Reading a nanobody's grip on a VapC toxin, one mutant at a time

The target is a VapC family toxin from Brevundimonas, the toxin half of a type II toxin-antitoxin system; the sequence used here may be one domain of it.

Target sequence: MFYLDASIIVASVIREARTADVQDWWEAQRSDITFSAWTLTESISALSLRLRNGSITAAEKQNAVGFIRRIPNSYQRVPISEAHFLTAMRYTDQHELGLRAGDALHVAIAADFQHVVVTLDKKMADAANRLGVQVLLL

The binder is a nanobody of 118 residues, numbered straight along the chain rather than by an antibody scheme.

Starting binder sequence: QVQLVEYGGGSVQAGGYLRLSCVASGSISSFDFMGWYRQAPGKERELVASITSGGSTDYADSVKGRFTISRDNAKNTVYLQMNSLKPEDTAVYYCAAYRFGRIADPYWGQGTQVTVSS

A model of the two together, with the target as the first chain:
């Protein structure tokens, strides 16, 4: 199972430099994809940032958010627990990793379900690898 | 690739109705979303209505209560029933088909003109 972070979702719903590569990978792996409520929350937050900095229009953001809110039931969501937050605390406490809190939570969730973290973020991928969590950098 | 063709556009008086059809050359059950967009002269293309493979619908505020999207998988067709039409609904209407994971790059039809006169 592939656990998607927000960078993968955002690249699929708006056009960015890596959109084509993410879309092709996603279609090839379609039956093995999962994510969490945290993935969706962070994706919407990232779209709001892109609107504030002028990278997308209000119409583009509204369209993307509408699709994120109605993800097909064919995709599985992994549940989030307090244990995931406690694991994320331990990860982000390791200052040499440079792992931000939001990314640490993704890695903690994926680790619990033994899923492969999928991301466009090299720093997140390097940190996950150092933690012994399976990761795919696209 | 799937081709999408829109039918049912035309001219109508305000308060009238039209029904648009979007016929796909292949199975629409392979798409996670189908939708209708419109573009008036000098305006950006905007979402009017969308429907998921599971039947969940969403509408722009400007058309809620007046427009209804539906799908018929056996006919590979998506419909837009447009009631209580207003001059502001005048636009080219486009059908779109989406797979989740490829939302930024949907399949589009060529569009059909809808004109609503006072």
């Amino acid at each position: 199972m592939f656990y998607l972070d927000a960078s993968i979702i955002v690249a699929s719903v708006i056009r960015e430099a890596r959109t084509a590569d993410v879309q092709d990978w996603w279609e090839a792996q379609r039956s093995d994809i999962t994510f969490s409520a945290w993935t969706l929350t962070e994706s919407i937050s990232a779209l709001s940032l892109r609107l504030r900095n002028g990278s997308i229009t209000a119409a583009e953001k509204q369209n993307a958010v509408g699709f994120i809110r109605r993800i097909p039931n064919s995709y599985q969501r992994v549940p989030i627990s307090e244990a995931h937050f406690l694991t994320a605390m331990r990860y982000t406490d390791q200052h040499e990793l440079g792992l931000r809190a939001g990314d640490a939570l993704h890695v903690a969730i994926a680790a619990d379900f033994q899923h492969v973290v999928v991301t466009l973020d090299k720093k997140m991928a390097d940190a996950a690898n150092r933690l012994g969590v399976q990761v795919l950098l696209l | 690739q799937v081709q999408l063709v829109e039918y049912g556009g035309g001219s109508v008086q305000a308060g009238g109705y039209l029904r648009l059809s979007c016929v796909a050359s292949g199975s629409i059950s392979s798409f996670d979303f189908m939708g209708w967009y419109r573009q008036a002269p000098g305006k950006e293309r905007e979402l009017v209505a969308s429907i998921t493979s599971g039947g969940s619908t969403d509408y722009a505020d400007s058309v809620k209560g007046r427009f209804t999207i539906s799908r018929d998988n056996a006919k590979n067709t998506v419909y837009l029933q447009m009631n209580s039409l207003k001059p502001e609904d005048t636009a080219v209407y486009y059908c779109a088909a989406y797979r989740f994971g490829r939302i930024a790059d949907p399949y589009w039809g060529q569009g059909t003109q809808v004109t609503v006169s006072s």

The starting design sits across two target helices and the loops that follow them. In CDR3, I103 and A104 pair backbone to backbone with the target's S12, I103 also rests on V13 and F67, and D105 forms a salt bridge with R15. F100 reaches a largely greasy patch made by W26, F67, I71, P72 and Y75. In CDR1, F33 lies against F67, R70 and P72, with D32 beside P72. In CDR2, S50 hydrogen-bonds to R70, and the backbone of S56 does the same.

Every structure here is computed, and every reported effect rests on an interface score from a structure prediction model, not on a measurement. Whether any of these designs really binds is unknown. In each problem, "the parent" is the best design so far.

1. Q: R99, in the binder's CDR3, sits at the edge of the interface, only just reaching the target's E27 and R30. Will R99->L let the binder engage the target more strongly?
A: No, about as strongly, by prediction, so the parent stays as it is. L99 makes only a marginal approach to R30. An arginine between an acid and another arginine is both attracted and repelled, which may be why losing its charge costs so little.

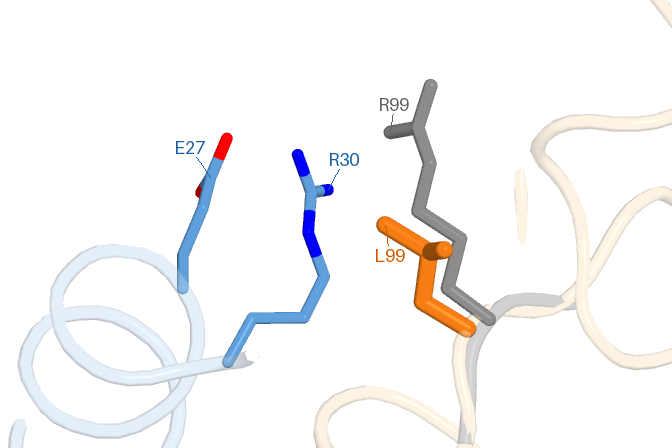
Close-up of R99->L, with the old side chain in gray, the new one in orange and the target's E27 and R30 in blue. Only one of the repeated predictions is pictured each time, with dashes for its possible hydrogen bonds; only those that persist from model to model count as bonds in the text.

2. Q: D32, in CDR1, rests against the target's P72. Is binding impaired by D32->Y?
A: Yes, badly impaired, according to the model, and the parent keeps D32. The prediction does not settle on a position for Y32, so its contacts cannot explain the result. The edit removes a negative charge and adds a large aromatic ring, and either change could be at fault.

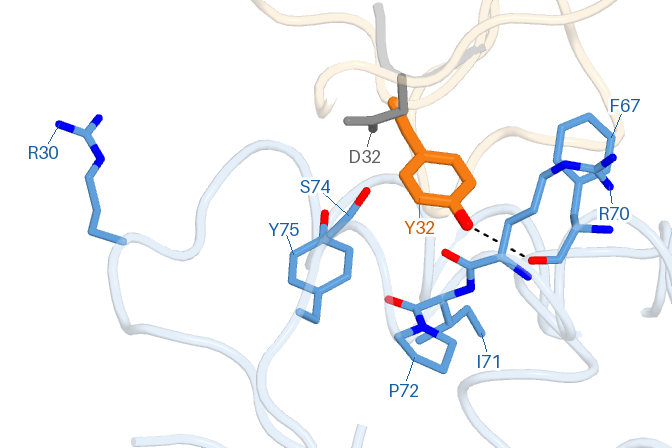
Close-up of D32->Y, with the target's R30, F67, R70, I71, P72, S74 and Y75.

3. Q: G54, in CDR2, has no side chain and no steady contact with the target. Would the G54->D variant outcompete the parent for the target?
A: Yes, plausibly it would; the mutant is predicted to bind better and becomes the new parent. The D54 side chain hydrogen-bonds to the backbone of the target's N73 and rests on P72. Elsewhere, D32 now also touches Y75. The likely reason is that a short polar side chain gives CDR2 a hold on the loop that glycine cannot offer.

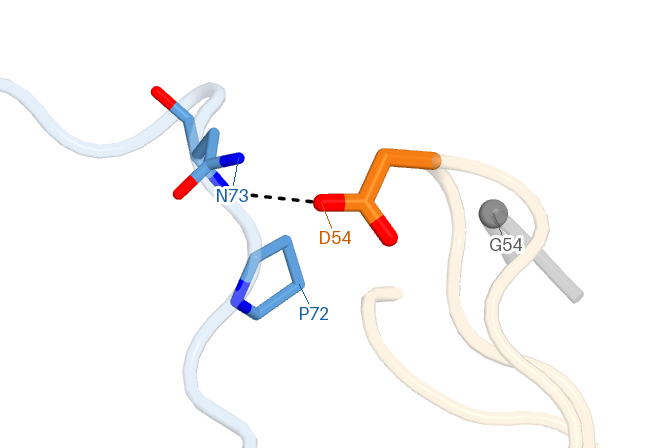
Close-up of G54->D, with the target's P72 and N73.

4. Q: In the new parent, D32 packs against the target's P72 and Y75 and hydrogen-bonds to Y75. How is the thermodynamic favourability of binding affected by D32->S?
A: It goes down a long way, as computed, and D32 stays. S32 has no reliably predicted position. Serine is polar but shorter than aspartate and uncharged, so it probably cannot replace what the acid does beside Y75. Tyrosine, tried earlier at this position, also lacks the charge and also fares far worse.

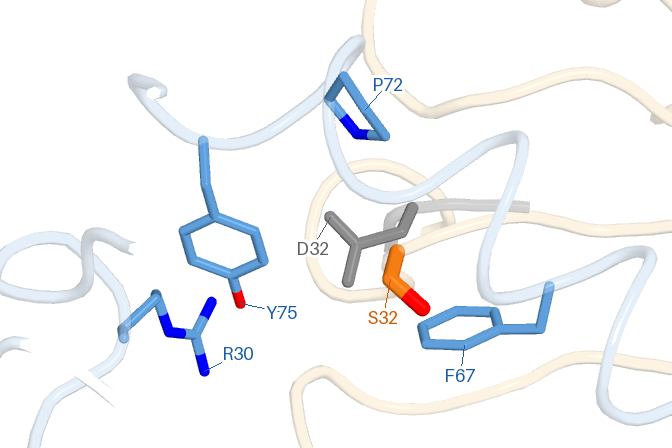
Close-up of D32->S, with the target's R30, F67, P72 and Y75.

5. Q: T52, in CDR2, only grazes the target's R70 and P72. May I ask you to tell me whether the T52->H variant binds the target less or more avidly than the parent?
A: Less avidly, the model predicts, so T52 stays. H52 does find partners, packing against N73 and hydrogen-bonding to S74, and R102 gains a salt bridge with D24. But D32 loses its contacts with P72 and Y75. The larger side chain seems to win its own contacts at the expense of a more valuable neighbour.

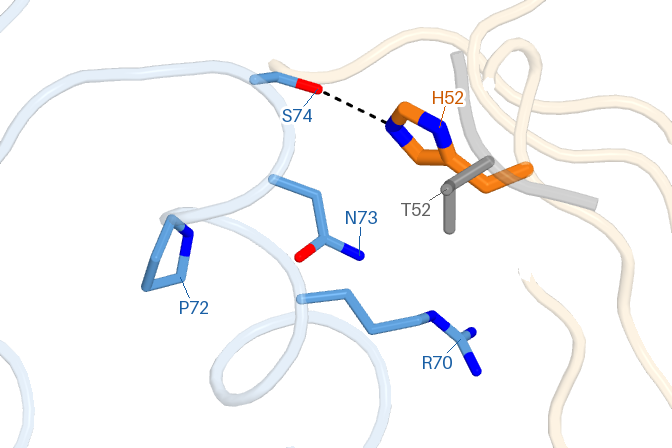
Close-up of T52->H, with the target's R70, P72, N73 and S74.

6. Q: S53, also in CDR2, comes only marginally close to the target's P72 and S74. How's binding affected by S53->K?
A: It isn't, really: the mutant is predicted to perform about as well as the parent, which is kept. K53 makes no lasting contact with the target. A long, charged side chain can probably stay in water here, so little is gained or lost.

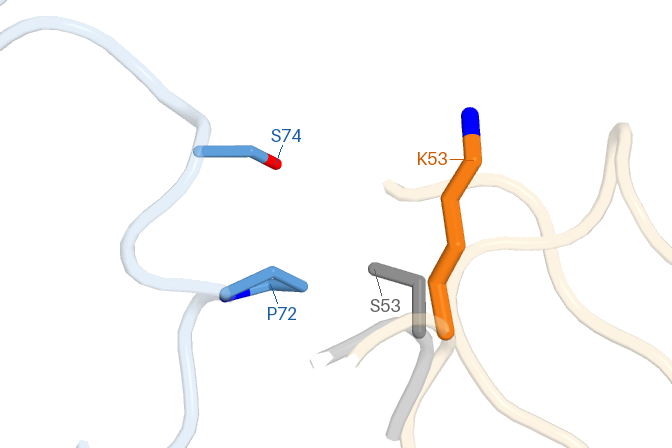
Close-up of S53->K, with the target's P72 and S74.

7. Q: T52 comes up again, still only grazing R70 and P72. Will T52->S, which trims away one methyl group, let the binder engage the target more strongly?
A: Yes, more strongly, by prediction, and S52 is carried forward beside D54. S52 itself barely meets R70. The gains lie next door: the framework residue L47 now packs on the target's N63 and F67, and S50 also touches F67. Two hydrogen bonds disappear, from the F100 backbone to S12 and from D105 to Q23. A smaller residue at 52 may let its neighbours settle closer, which would also fit the poorer showing of histidine.

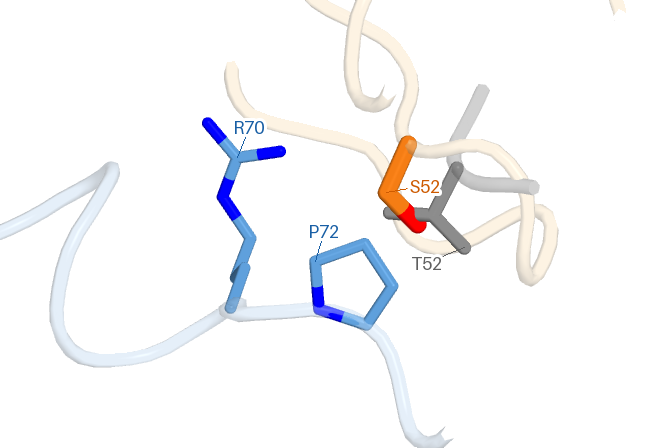
Close-up of T52->S, with the target's R70 and P72.

8. Q: A104, in CDR3, pairs through its backbone with the target's S12 and packs on I14 and R15. Is binding impaired by A104->Y?
A: Yes, impaired, in the model's estimate, and A104 stays. Y104 still packs on I14 and R15, but the backbone pairing with S12 is no longer seen, and neighbouring D105 loses its salt bridge with R15. The bulk of tyrosine probably disturbs a stretch that alanine lets lie close.

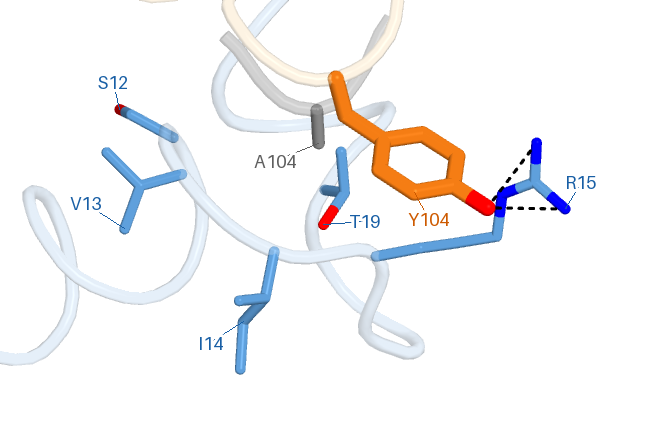
Close-up of A104->Y, with the target's S12, V13, I14, R15 and T19.

9. Q: G101, near the tip of CDR3, lightly touches the target's S12, Q23 and W26. Would the G101->R variant outcompete the parent for the target?
A: No, plausibly it would lose; the prediction is worse and glycine stays. This is so even though R101 hydrogen-bonds to the backbones of W26 and Q29 and to Y75, and packs on W26 and E27. Meanwhile D32 loses its contacts with Y75, and F33 loses P72. The long side chain may be making its bonds by displacing CDR1, so counting new contacts alone would mislead.

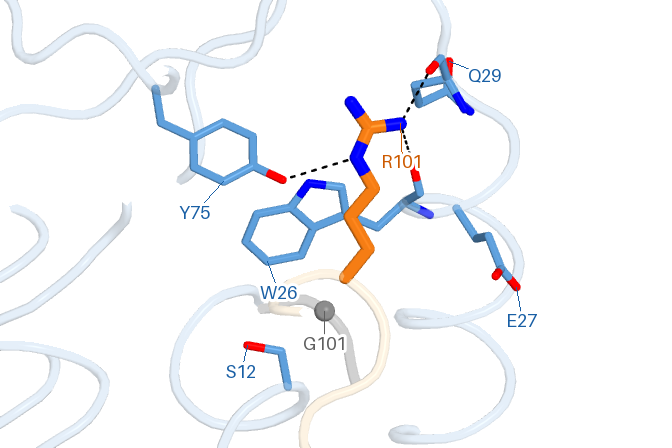
Close-up of G101->R, with the target's S12, W26, E27, Q29 and Y75.

10. Q: Two CDR3 residues change together. R99 now forms a salt bridge with the target's E27, though it also lies near the like-charged R30; I103 pairs through its backbone with S12 and packs on V13 and F67. How is the thermodynamic favourability of binding affected by R99->Q/I103->R?
A: It goes down sharply, as predicted, and neither edit is kept. Neither new side chain is placed with confidence. Putting a charge where isoleucine meets greasy V13 and F67 is a plausible cause, but the edits came together, so the loss cannot be assigned to either.

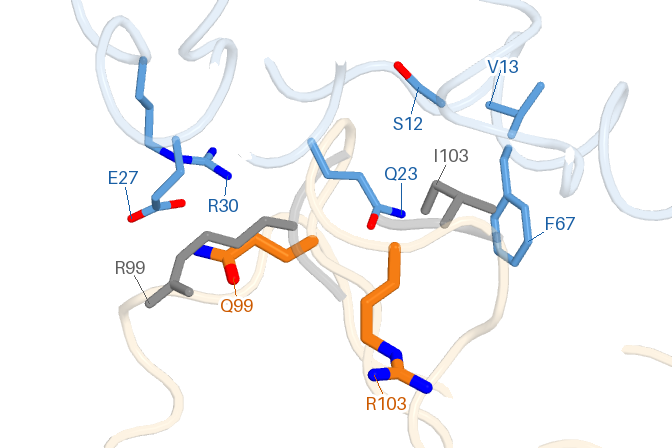
Close-up of R99->Q/I103->R, with the target's S12, V13, Q23, E27, R30 and F67.

11. Q: S50, in CDR2, hydrogen-bonds to the target's R70 and packs on F67. May I ask you to tell me whether the S50->W variant binds the target less or more avidly than the parent?
A: Far less avidly, the model expects, and serine stays. W50 covers G66, F67 and R70, and D58 gains a salt bridge with R70. However, the hydrogen bond from position 50 is gone, L47 leaves N63 and F67, and D54 leaves P72. Tryptophan is probably too large for this close-packed spot.

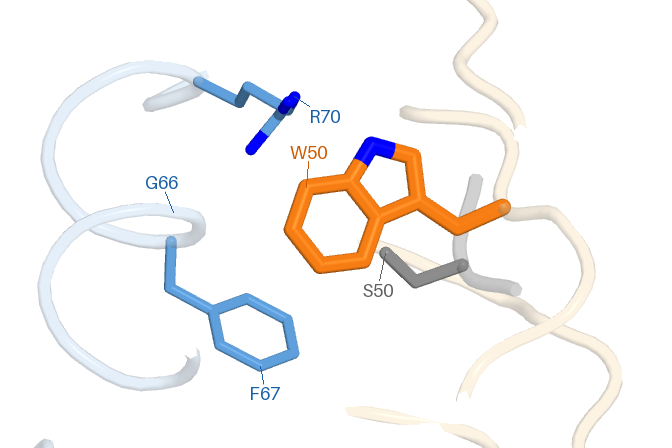
Close-up of S50->W, with the target's G66, F67 and R70.

12. Q: F33, in CDR1, packs on the target's F67, R70 and P72, while G101 lightly touches S12, Q23 and W26. How's binding affected by F33->A/G101->L?
A: Very negatively, by prediction, and the parent is unchanged. The model finds no dependable position for either new residue. Alanine gives up the aromatic surface of F33, which may well matter, but leucine at 101 could also be to blame, and this mutant cannot separate them.

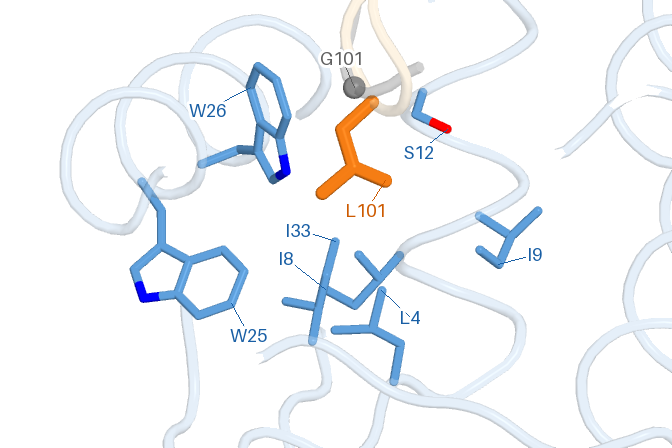
Close-up of G101->L, with the target's L4, I8, I9, S12, W25, W26 and I33.

13. Q: F33 is now tested alone, from the same contacts with F67, R70 and P72. Will F33->W let the binder engage the target more strongly?
A: No, far less strongly, the prediction says, and phenylalanine stays. W33 keeps all three contacts, adds I71 and hydrogen-bonds to the backbone of R70. Yet L47 loses N63 and F67, and S50 loses F67. The larger ring system probably pushes the neighbouring residues out of place.

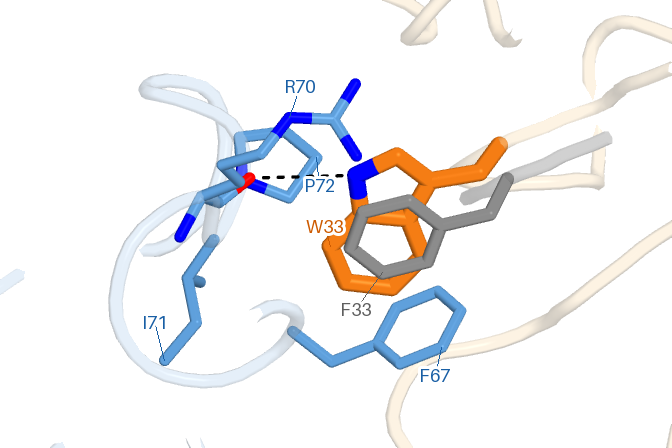
Close-up of F33->W, with the target's F67, R70, I71 and P72.

14. Q: F100, in CDR3, packs on the target's I9, V13, W26, F67, I68, I71 and Y75, and R102 hydrogen-bonds to Q23 and packs on it. Is binding impaired by F100->L/R102->K?
A: Not at all; it's enhanced, in the model's view, and both edits are carried forward. L100 keeps W26, I71 and Y75, and its backbone hydrogen-bonds to S12. K102 packs on Q23 and E27. Leucine remains greasy and lysine remains positive, so the chemistry is conserved, but the contact list is shorter and does not explain the gain. Nor can the gain be divided between the two edits.

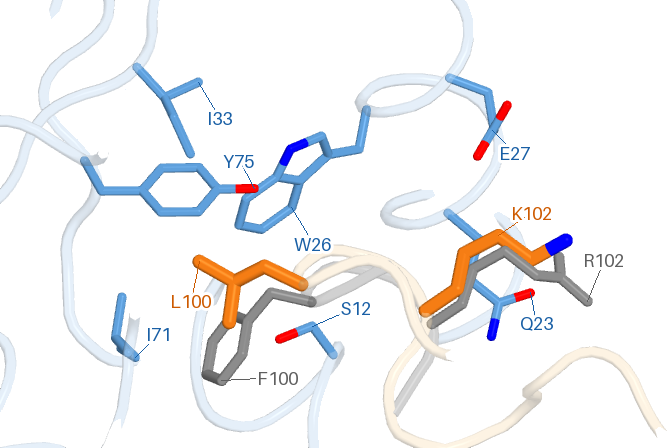
Close-up of F100->L/R102->K, with the target's S12, Q23, W26, E27, I33, I71 and Y75.

15. Q: S52 only just meets the target's R70, and the new K102 packs on Q23 and E27. Would the S52->L/K102->N variant outcompete the parent for the target?
A: No, plausibly it would lose by a wide margin, so both residues stay. Neither L52 nor N102 is confidently positioned. The pair adds greasy bulk at 52 and removes a positive charge near E27; either might hurt, and the contacts do not say which.

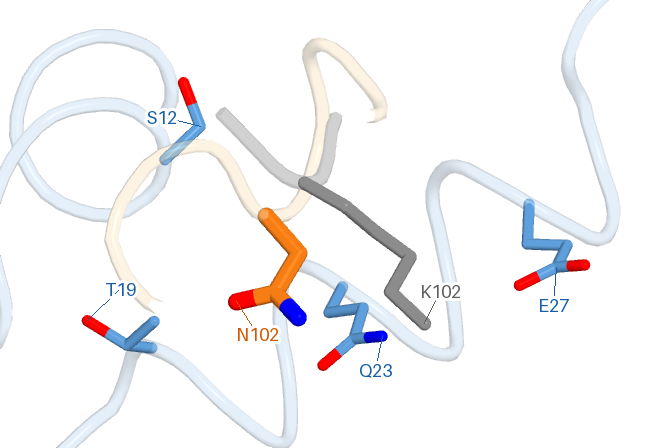
Close-up of K102->N, with the target's S12, T19, Q23 and E27.

The best design overall is therefore the parent left standing after the last problem. It carries G54->D, T52->S, F100->L and R102->K, and is predicted to bind far better than the start.

Final binder sequence: QVQLVEYGGGSVQAGGYLRLSCVASGSISSFDFMGWYRQAPGKERELVASISSDGSTDYADSVKGRFTISRDNAKNTVYLQMNSLKPEDTAVYYCAAYRLGKIADPYWGQGTQVTVSS

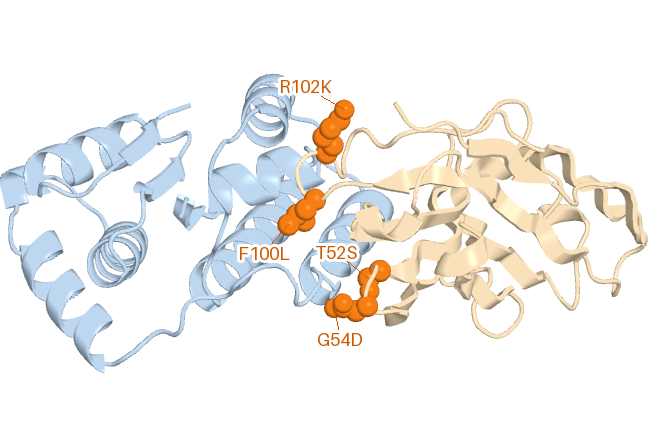
The whole final complex, with the target in pale blue, the binder in pale orange and the side chains that differ from the start as orange spheres.

What does this target want from a binder? The predictions favor a close fit over sheer size. At 32 they favor aspartate, beside P72 and Y75; both replacements fare far worse. At 33 they favor phenylalanine against F67, R70 and P72: tryptophan is too much, and alanine fails in company with another edit. CDR2 does best with small residues at 50 and 52, near F67 and R70, and with an acid at 54 to hold the backbone of N73. In CDR3, a greasy residue at 100 suits W26, I71 and Y75, and a positive one at 102 suits the neighbourhood of E27, though leucine and lysine were only tested together. Glycine at 101 and alanine at 104 are better left small. Isoleucine at 103 fits greasy V13 and F67, though its only replacement came with a second edit. D105 is never edited, but its salt bridge with R15 looks worth keeping. Positions 53 and 99 are more forgiving, each tolerating one substitution with little change. Above all, avoid bulk that wins contacts of its own while dislodging D32, L47 or S50.